# Nanobody design review: PRTRC system protein E

The nanobody covered a surface of PRTRC system protein E, from a Candidatus Competibacteraceae bacterium, where a helix led through a short loop into a strand, bordered by other strands and a second helix. All structures and binding effects described here were computed, and none has been tested experimentally.

Target sequence: MSLLRDLAACLGVGERLRLELHVEDEDAGVLTLLAQPLLPAAPAGQDADAQRLRAALAHPVCLRGTPEQLDAEGSATLQRYAEQRRALHTAATELAALDTAIQQAQQTVREKRQKATAAPPKPATDPPAPTPAPTDNPDSLF

Starting nanobody: EVQLVESGGGLVQAGGSLRLSCVASGINISKHQTAWYRQPPGNERDWVATIQGDITMEADSVKGRFTVSRDNAKNTLYLQMNSLEPEDTATYYCWDNENFIWGQGTLVTVSS

Predicted structure:
Amino acid sequence: MSLLRDLAACLGVGERLRLELHVEDEDAGVLTLLAQPLLPAAPAGQDADAQRLRAALAHPVCLRGTPEQLDAEGSATLQRYAEQRRALHTAATELAALDTAIQQAQQTVREKRQKATAAPPKPATDPPAPTPAPTDNPDSLF
Amino acid sequence: EVQLVESGGGLVQAGGSLRLSCVASGINISKHQTAWYRQPPGNERDWVATIQGDITMEADSVKGRFTVSRDNAKNTLYLQMNSLEPEDTATYYCWDNENFIWGQGTLVTVSS
């Protein structure tokens, strides 16, 4: 199992990984490896849910141990981290697709309303405006 | 039932210090990867510091000024902020990476 293969599996397209290796204890040979994802620039106009998912994707992972421990045992930590990041990327993709569908539906409704209001004016002898529709509210029974 | 609740934010002059707290309930965070983030007004939520087991990490922008710590008996994550600058003005959030949970945030305003 290669540590480099495991690190590469943590990244999606367009992401970078910043690595910091720190010697903790020279006599014991203990190292700390910090892996910090660096995301591409955020799209303009992200909503709060998209911003929170993006923040979670930027969370670093840390490994501590001797080089032998990192090579042998770090794989499970990195594989779990990669799995977490894939779940977050999937959620981010699904959110973006839903937002697009909602925006298109809203645009369609707006265009149909604009066409209706652009129709020729009614003759001056038309009846009064219709009564507002009742609400679908259980309390309206009173 | 599972909550992270931040506190300790407020108004402070540049050069001052604050300590933020994040109390966890419904989960035990002693073994979790937990973190502080901050969101300056009108900007993205940025990573600030993480504690993972006995390992602490701070973002370059706060290294040497901010220290993350945890009190396992109180199930509480802390952020000690020293030498505060106006650029540190933000809402600070606690994050638990094991449960994908954010706190509600605590506002820190640093005046010049």
């Amino acid at each position: 199992m290669s540590l480099l293969r495991d690190l590469a599996a943590c990244l999606g397209v367009g992401e970078r990984l910043r690595l910091e290796l720190h010697v903790e204890d020279e006599d014991a040979g203990v190292l700390t490896l910090l892996a910090q994802p660096l995301l591409p620039a955020a799209p303009a106009g992200q909503d709060a849910d998209a911003q929170r998912l993006r923040a979670a994707l930027a969370h670093p992972v840390c490994l501590r141990g001797t080089p032998e421990q990192l090579d042998a045992e770090g794989s499970a930590t990195l594989q779990r981290y990669a799995e977490q990041r894939r779940a977050l990327h999937t959620a981010a993709t699904e959110l973006a697709a839903l937002d697009t569908a909602i925006q298109q539906a809203q645009q369609t409704v707006r265009e149909k309303r604009q066409k209706a209001t652009a129709a020729p004016p009614k003759p001056a002898t038309d009846p009064p405006a219709p009564t507002p529709a009742p609400t679908d509210n259980p309390d309206s029974l009173f | 039932e599972v909550q992270l609740v931040e506190s300790g934010g407020g108004l402070v002059q540049a050069g001052g210090s604050l300590r933020l707290s994040c109390v966890a309930s419904g989960i035990n965070i002693s073994k979790h990867q937990t973190a502080w983030y901050r969101q300056p007004p009108g900007n993205e939520r940025d990573w600030v510091a993480t504690i993972q087991g006995d390992i602490t990490m701070e973002a370059d922008s706060v290294k040497g000024r901010f220290t993350v710590s945890r009190d396992n008996a109180k199930n509480t994550l802390y952020l000690q902020m020293n030498s505060l600058e106006p650029e540190d003005t933000a809402t600070y959030y606690c994050w638990d990476n094991e449960n994908f949970i954010w706190g509600q945030g605590t506002l820190v305003t640093v005046s010049s």

Numbering is sequential along each chain, rather than by an antibody scheme. The binder's framework residues Tyr37, Gln39, Glu44 and Trp102 met the target helix around Ala55. CDR2 lay along target Cys62 to Arg64, while CDR3 reached target His59 and Gln84. This design was the first baseline.

## 1. D54Q, N97D, E98D

With D54Q, N97D and E98D, the modelled interaction got much weaker. Binder Asn97 had rested against target His59, Asp54 had grazed target Arg64, and Glu98 had lacked a steady partner. The mutant had no reliable binding position, leaving the responsible mutation unclear.

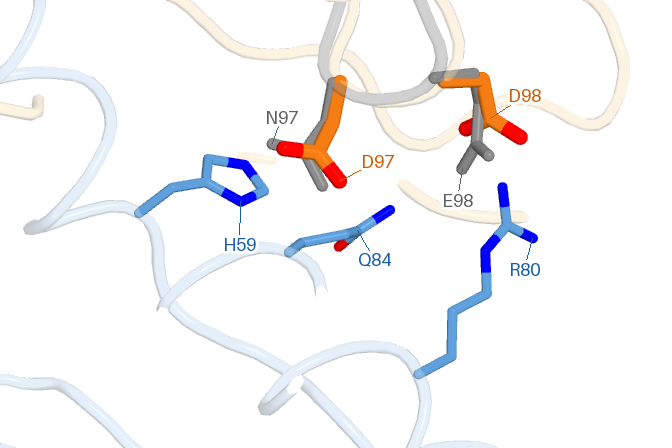
N97D and E98D are overlaid on the earlier pose, with old side chains in gray, new ones in orange, and target His59, Arg80 and Gln84 in blue. These views use one predicted model apiece and draw its polar contacts as dashes; only those that persist from model to model count as bonds in the text.

## 2. I55E

I55E, in CDR2, was strongly disfavored by the calculation. The isoleucine had lain against target Cys62 and Arg64. Although glutamate can pair with arginine, no dependable complex emerged, perhaps because partly burying a charge cost too much.

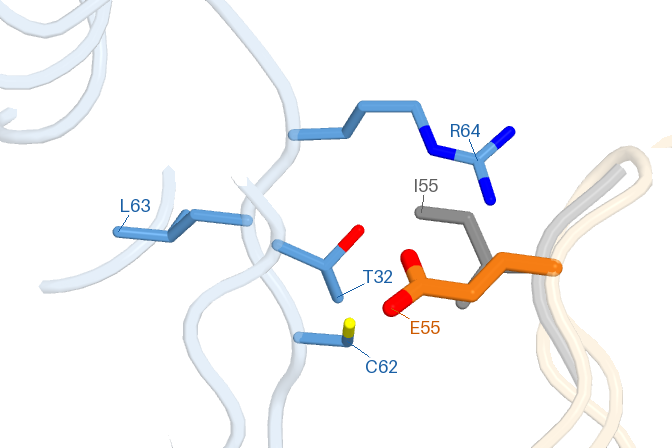
I55E is overlaid on the earlier pose beside target Thr32, Cys62, Leu63 and Arg64.

## 3. Q52W

The Q52W mutant was expected to be a weaker binder. This CDR2 glutamine had hydrogen-bonded to the backbone of target Cys62, which tryptophan only brushed. Added bulk apparently could not replace that bond.

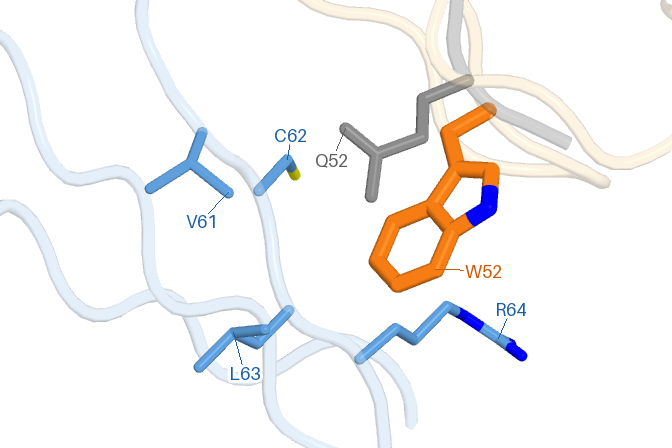
Q52W is shown with target Val61 to Arg64.

## 4. A35S, D54Y, N97H

Combining A35S, D54Y and N97H greatly weakened the modelled interaction. Binder Ala35 and Asn97 had both bordered target His59, with Asp54 near target Arg64. The histidine's surroundings may have been disturbed, but the resulting complex was too uncertain to tell.

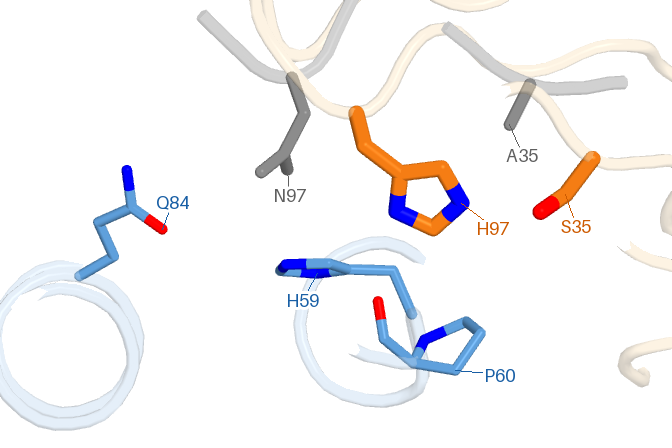
N97H and A35S appear near target His59, Pro60 and Gln84.

## 5. Q52M

For Q52M, the expectation was a much weaker binder. Methionine resembles glutamine in size but cannot reproduce its hydrogen bond to the target Cys62 backbone. That may explain why the nanobody could no longer be placed reliably.

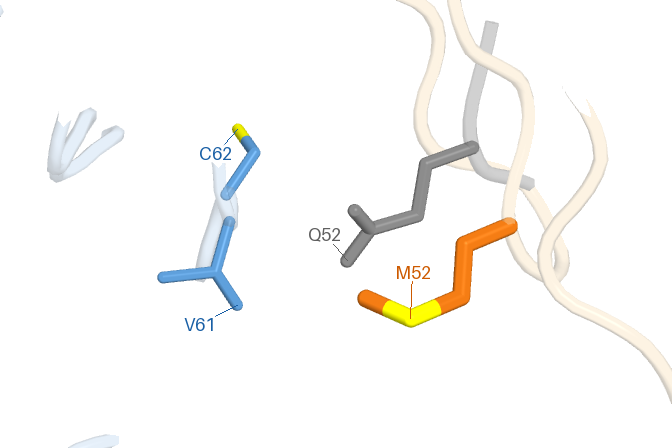
Q52M is drawn beside target Val61 and Cys62.

## 6. Q33M, Q52D, N97L

Q33M, Q52D and N97L together were heavily disfavored by the calculation. Binder Gln33 and Asn97 had adjoined target His59, and Gln52 had bonded to target Cys62. No convincing complex remained. Aspartate may have been too short for that bond, though its effect was not isolated.

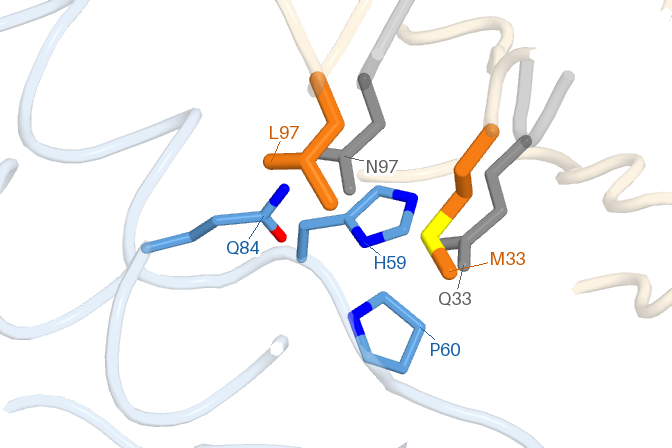
N97L and Q33M are shown with target His59, Pro60 and Gln84.

## 7. N97L, E98H

With N97L and E98H in CDR3, the modelled interaction got stronger, and this mutant became the baseline. Binder Leu97 leaned on target Gln84, whereas the asparagine had met target His59. Binder His98 lightly touched the same glutamine, where glutamate had made no lasting contact.

Elsewhere, binder Thr50 gained packing against target His59, and binder Phe100 lost its contact with target Gln84. Either mutation could have supplied the gain.

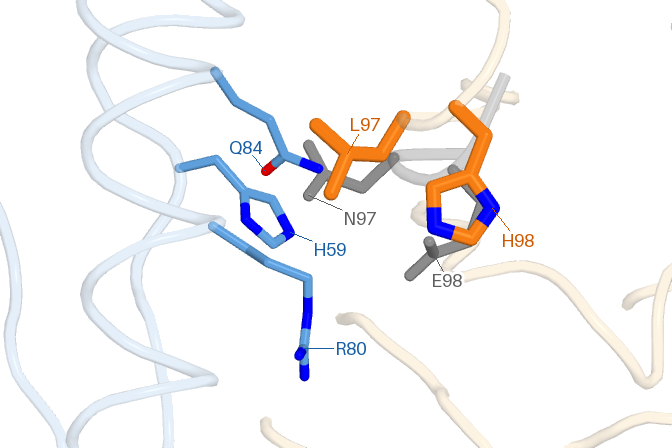
N97L and E98H appear with target His59, Arg80 and Gln84.

## 8. Q33L, A35Q, L97N

The mutant carrying Q33L, A35Q and L97N was expected to bind far more weakly. In CDR1, Gln33 had rested on target His59 with Ala35 close by, while binder Leu97 had met target Gln84. A glutamine at position 35 might have crowded the histidine, but the model gave no trustworthy arrangement to confirm it.

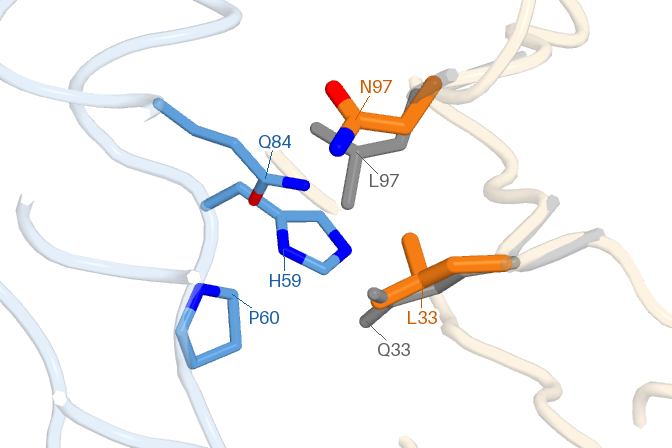
Q33L and L97N are overlaid on the earlier pose near target His59, Pro60 and Gln84.

## 9. I55Q, M57F, E58Y

I55Q, M57F and E58Y, all in CDR2, were favored by the calculation and carried into the baseline. Binder Met57 had contacted target Leu34 and Cys62. Phenylalanine kept both and extended to target Thr32, Leu63 and Arg64, as a broad ring can across neighboring strands.

Binder Gln55 exchanged the isoleucine's packing for a hydrogen bond to the target Arg64 backbone, and the backbone of binder Thr56 also bonded to that arginine. Binder Tyr58 only skimmed target Leu34, where glutamate had lacked a partner. Wider packing and new bonds probably both helped.

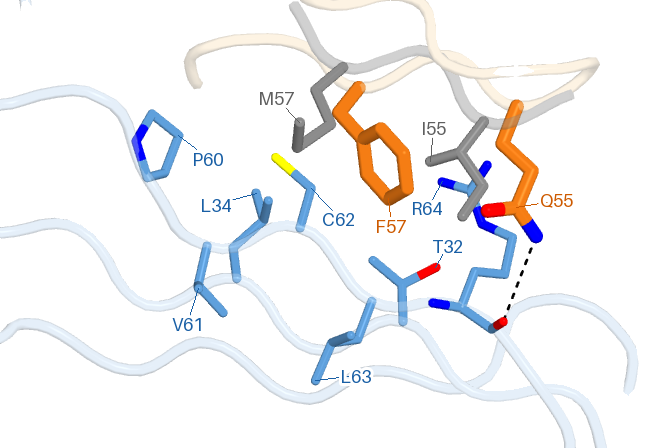
M57F and I55Q are shown with target Thr32, Leu34 and Pro60 to Arg64.

## 10. T50L, F57L

After T50L and F57L, the modelled interaction became much weaker. Leucine could neither make binder Thr50's hydrogen bond to target His59 nor offer the flat face of binder Phe57. Either loss might account for the absence of a well-defined complex.

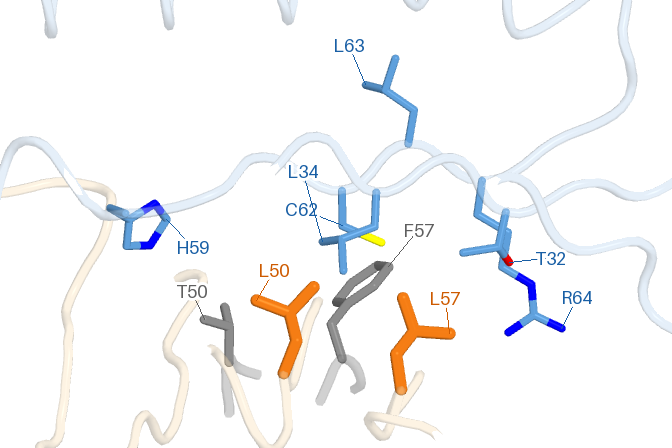
F57L and T50L appear with target Thr32, Leu34, His59 and Cys62 to Arg64.

## 11. F57T, L97Y, F100W

F57T, L97Y and F100W gave a much weaker predicted binder. In the current baseline, binder Phe57 covered the strands, Leu97 lay against target His59, and Phe100 against target Leu88. Shrinking the first and enlarging the others may have spoiled the fit, though the mutant's placement was unresolved.

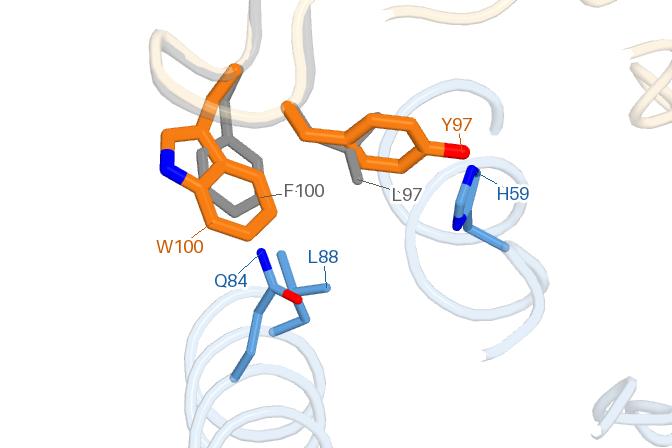
F100W and L97Y are overlaid on the earlier pose beside target His59, Gln84 and Leu88.

## 12. Q55R

Q55R made the modelled interaction far weaker. The new arginine lay against target Arg64, replacing a backbone hydrogen bond with likely charge repulsion. The disturbance seemed to spread: binder Gln52 lost its bond to target Cys62, and binder Thr50 and Phe57 lost packing against target His59 and Leu34, respectively.

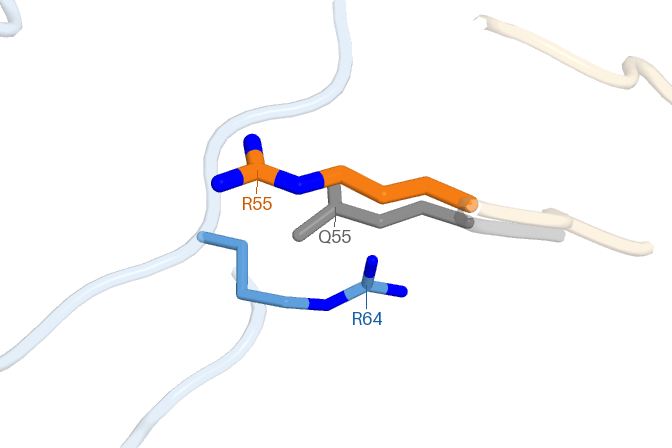
Q55R is drawn beside target Arg64.

## 13. L97N, F100A

Pairing L97N with F100A was disfavored by the calculation. Binder Asn97 hydrogen-bonded to target Gln84 in place of the leucine's contact with target His59, while alanine could not reach target Leu88 as phenylalanine had. Binder Thr50 also lost its hold on the histidine, and binder Tyr37 moved its hydrogen bond there from target Ala55. The losses apparently outweighed the new bonds.

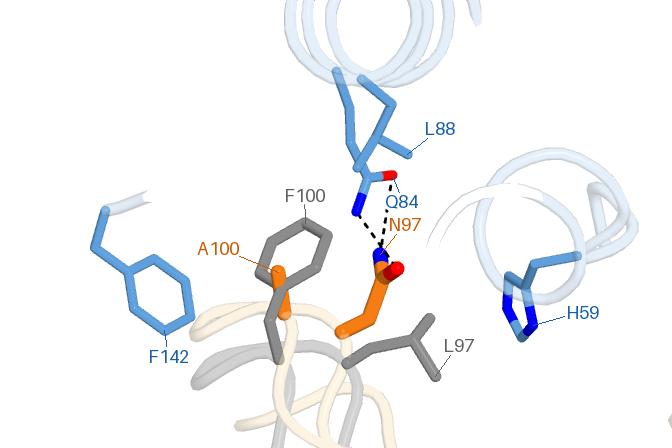
L97N and F100A are shown with target His59, Gln84, Leu88 and Phe142.

## 14. A35S

A35S alone was expected to yield a much weaker binder. Like alanine, serine made only marginal contact with target His59, but its neighbors rearranged. Binder Gln33 and Tyr37 bonded to the histidine, Thr50 lost both its bond and its packing there, and binder Gln52 lost its bond to target Cys62. One added hydroxyl seemed enough to upset this polar network.

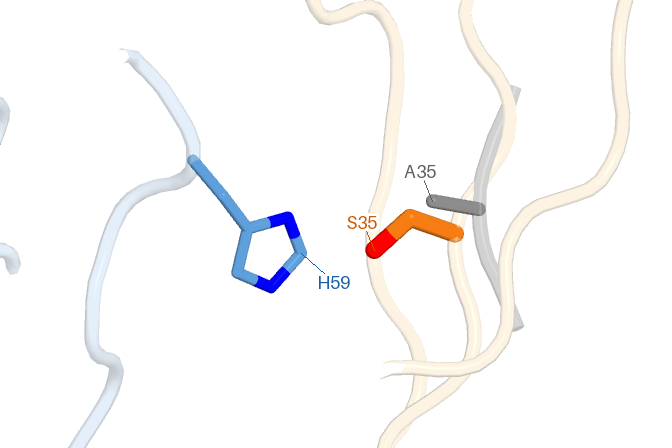
A35S appears next to target His59.

## 15. Q55W, F57L

Q55W with F57L sharply weakened the modelled interaction. The mutations removed the amide bonded to target Arg64 and the ring spanning the strands. No credible binding arrangement survived, and the two effects could not be separated.

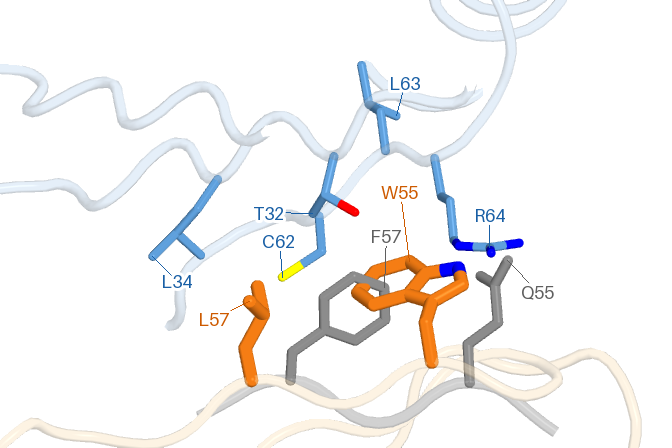
F57L and Q55W are drawn with target Thr32, Leu34 and Cys62 to Arg64.

## 16. F57Q, F100H

F57Q and F100H were disfavored by a wide margin in the calculation. Of the phenylalanine's partners, binder Gln57 retained only target Cys62, and binder Gln52 and Thr56 lost their bonds to the strand. Binder His100 still met target Leu88, so the contacts suggested, without proving, that position 57 mattered more.

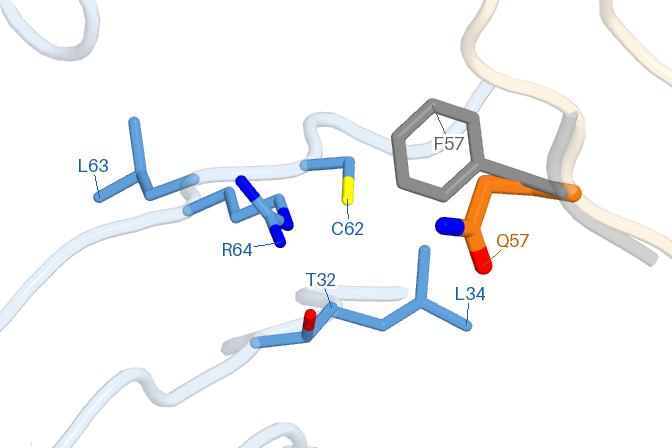
F57Q is shown with target Thr32, Leu34 and Cys62 to Arg64.

## 17. L97N

With L97N alone, the modelled interaction got stronger, and the mutation was kept. The restored asparagine traded packing against target His59 for a hydrogen bond to target Gln84, a natural pairing of two amides. This implicated F100A in mutant 13's decline. It also suggested that mutant 7 had benefited from E98H, or that the preference at position 97 depended on the rest of the binder.

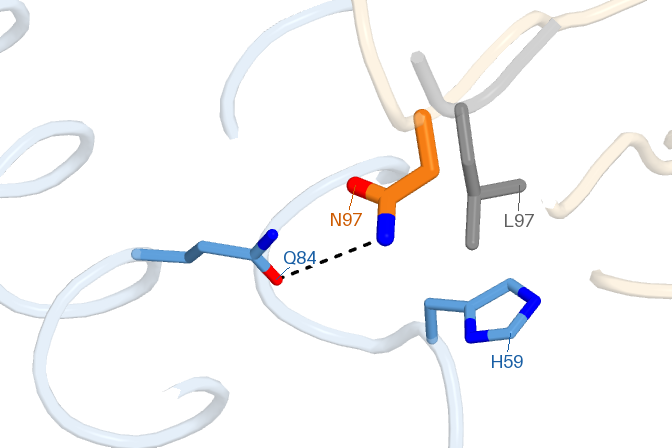
L97N appears with target His59 and Gln84.

## The resulting design

Mutant 17 was the best overall and was expected to be a much stronger binder than the starting nanobody. It carried I55Q, M57F, E58Y and E98H.

Final sequence: EVQLVESGGGLVQAGGSLRLSCVASGINISKHQTAWYRQPPGNERDWVATIQGDQTFYADSVKGRFTVSRDNAKNTLYLQMNSLEPEDTATYYCWDNHNFIWGQGTLVTVSS

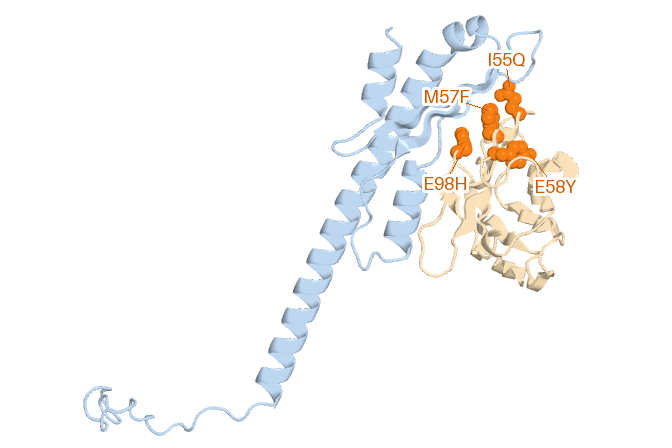
The whole final complex shows the target in pale blue, the binder in pale orange, and side chains changed from the start as orange spheres.

## What this target wants from a binder

Along the target strand from Cys62 to Arg64, the predictions favored neutral hydrogen-bonding groups beside an aromatic ring: binder Gln52 and Gln55 for the backbone, and Phe57 for broad packing. Around target His59, they favored a small Ala35 and a hydrogen-bonding Thr50 in the binder. In CDR3, they favored the amide of Asn97 facing target Gln84 and the ring of Phe100 against target Gln84 and Leu88.

Binder Tyr37, Trp47, Trp95 and Trp102 provided aromatic contacts with the helix and loop but were never varied, and the contributions of Tyr58 and His98 were never isolated.

The predictions argued against either charge at binder position 55, hydrophobic replacements at 52, serine at 35 and alanine at 100. Every mutant that gave up Phe57 was also expected to bind much more weakly, although each carried other mutations.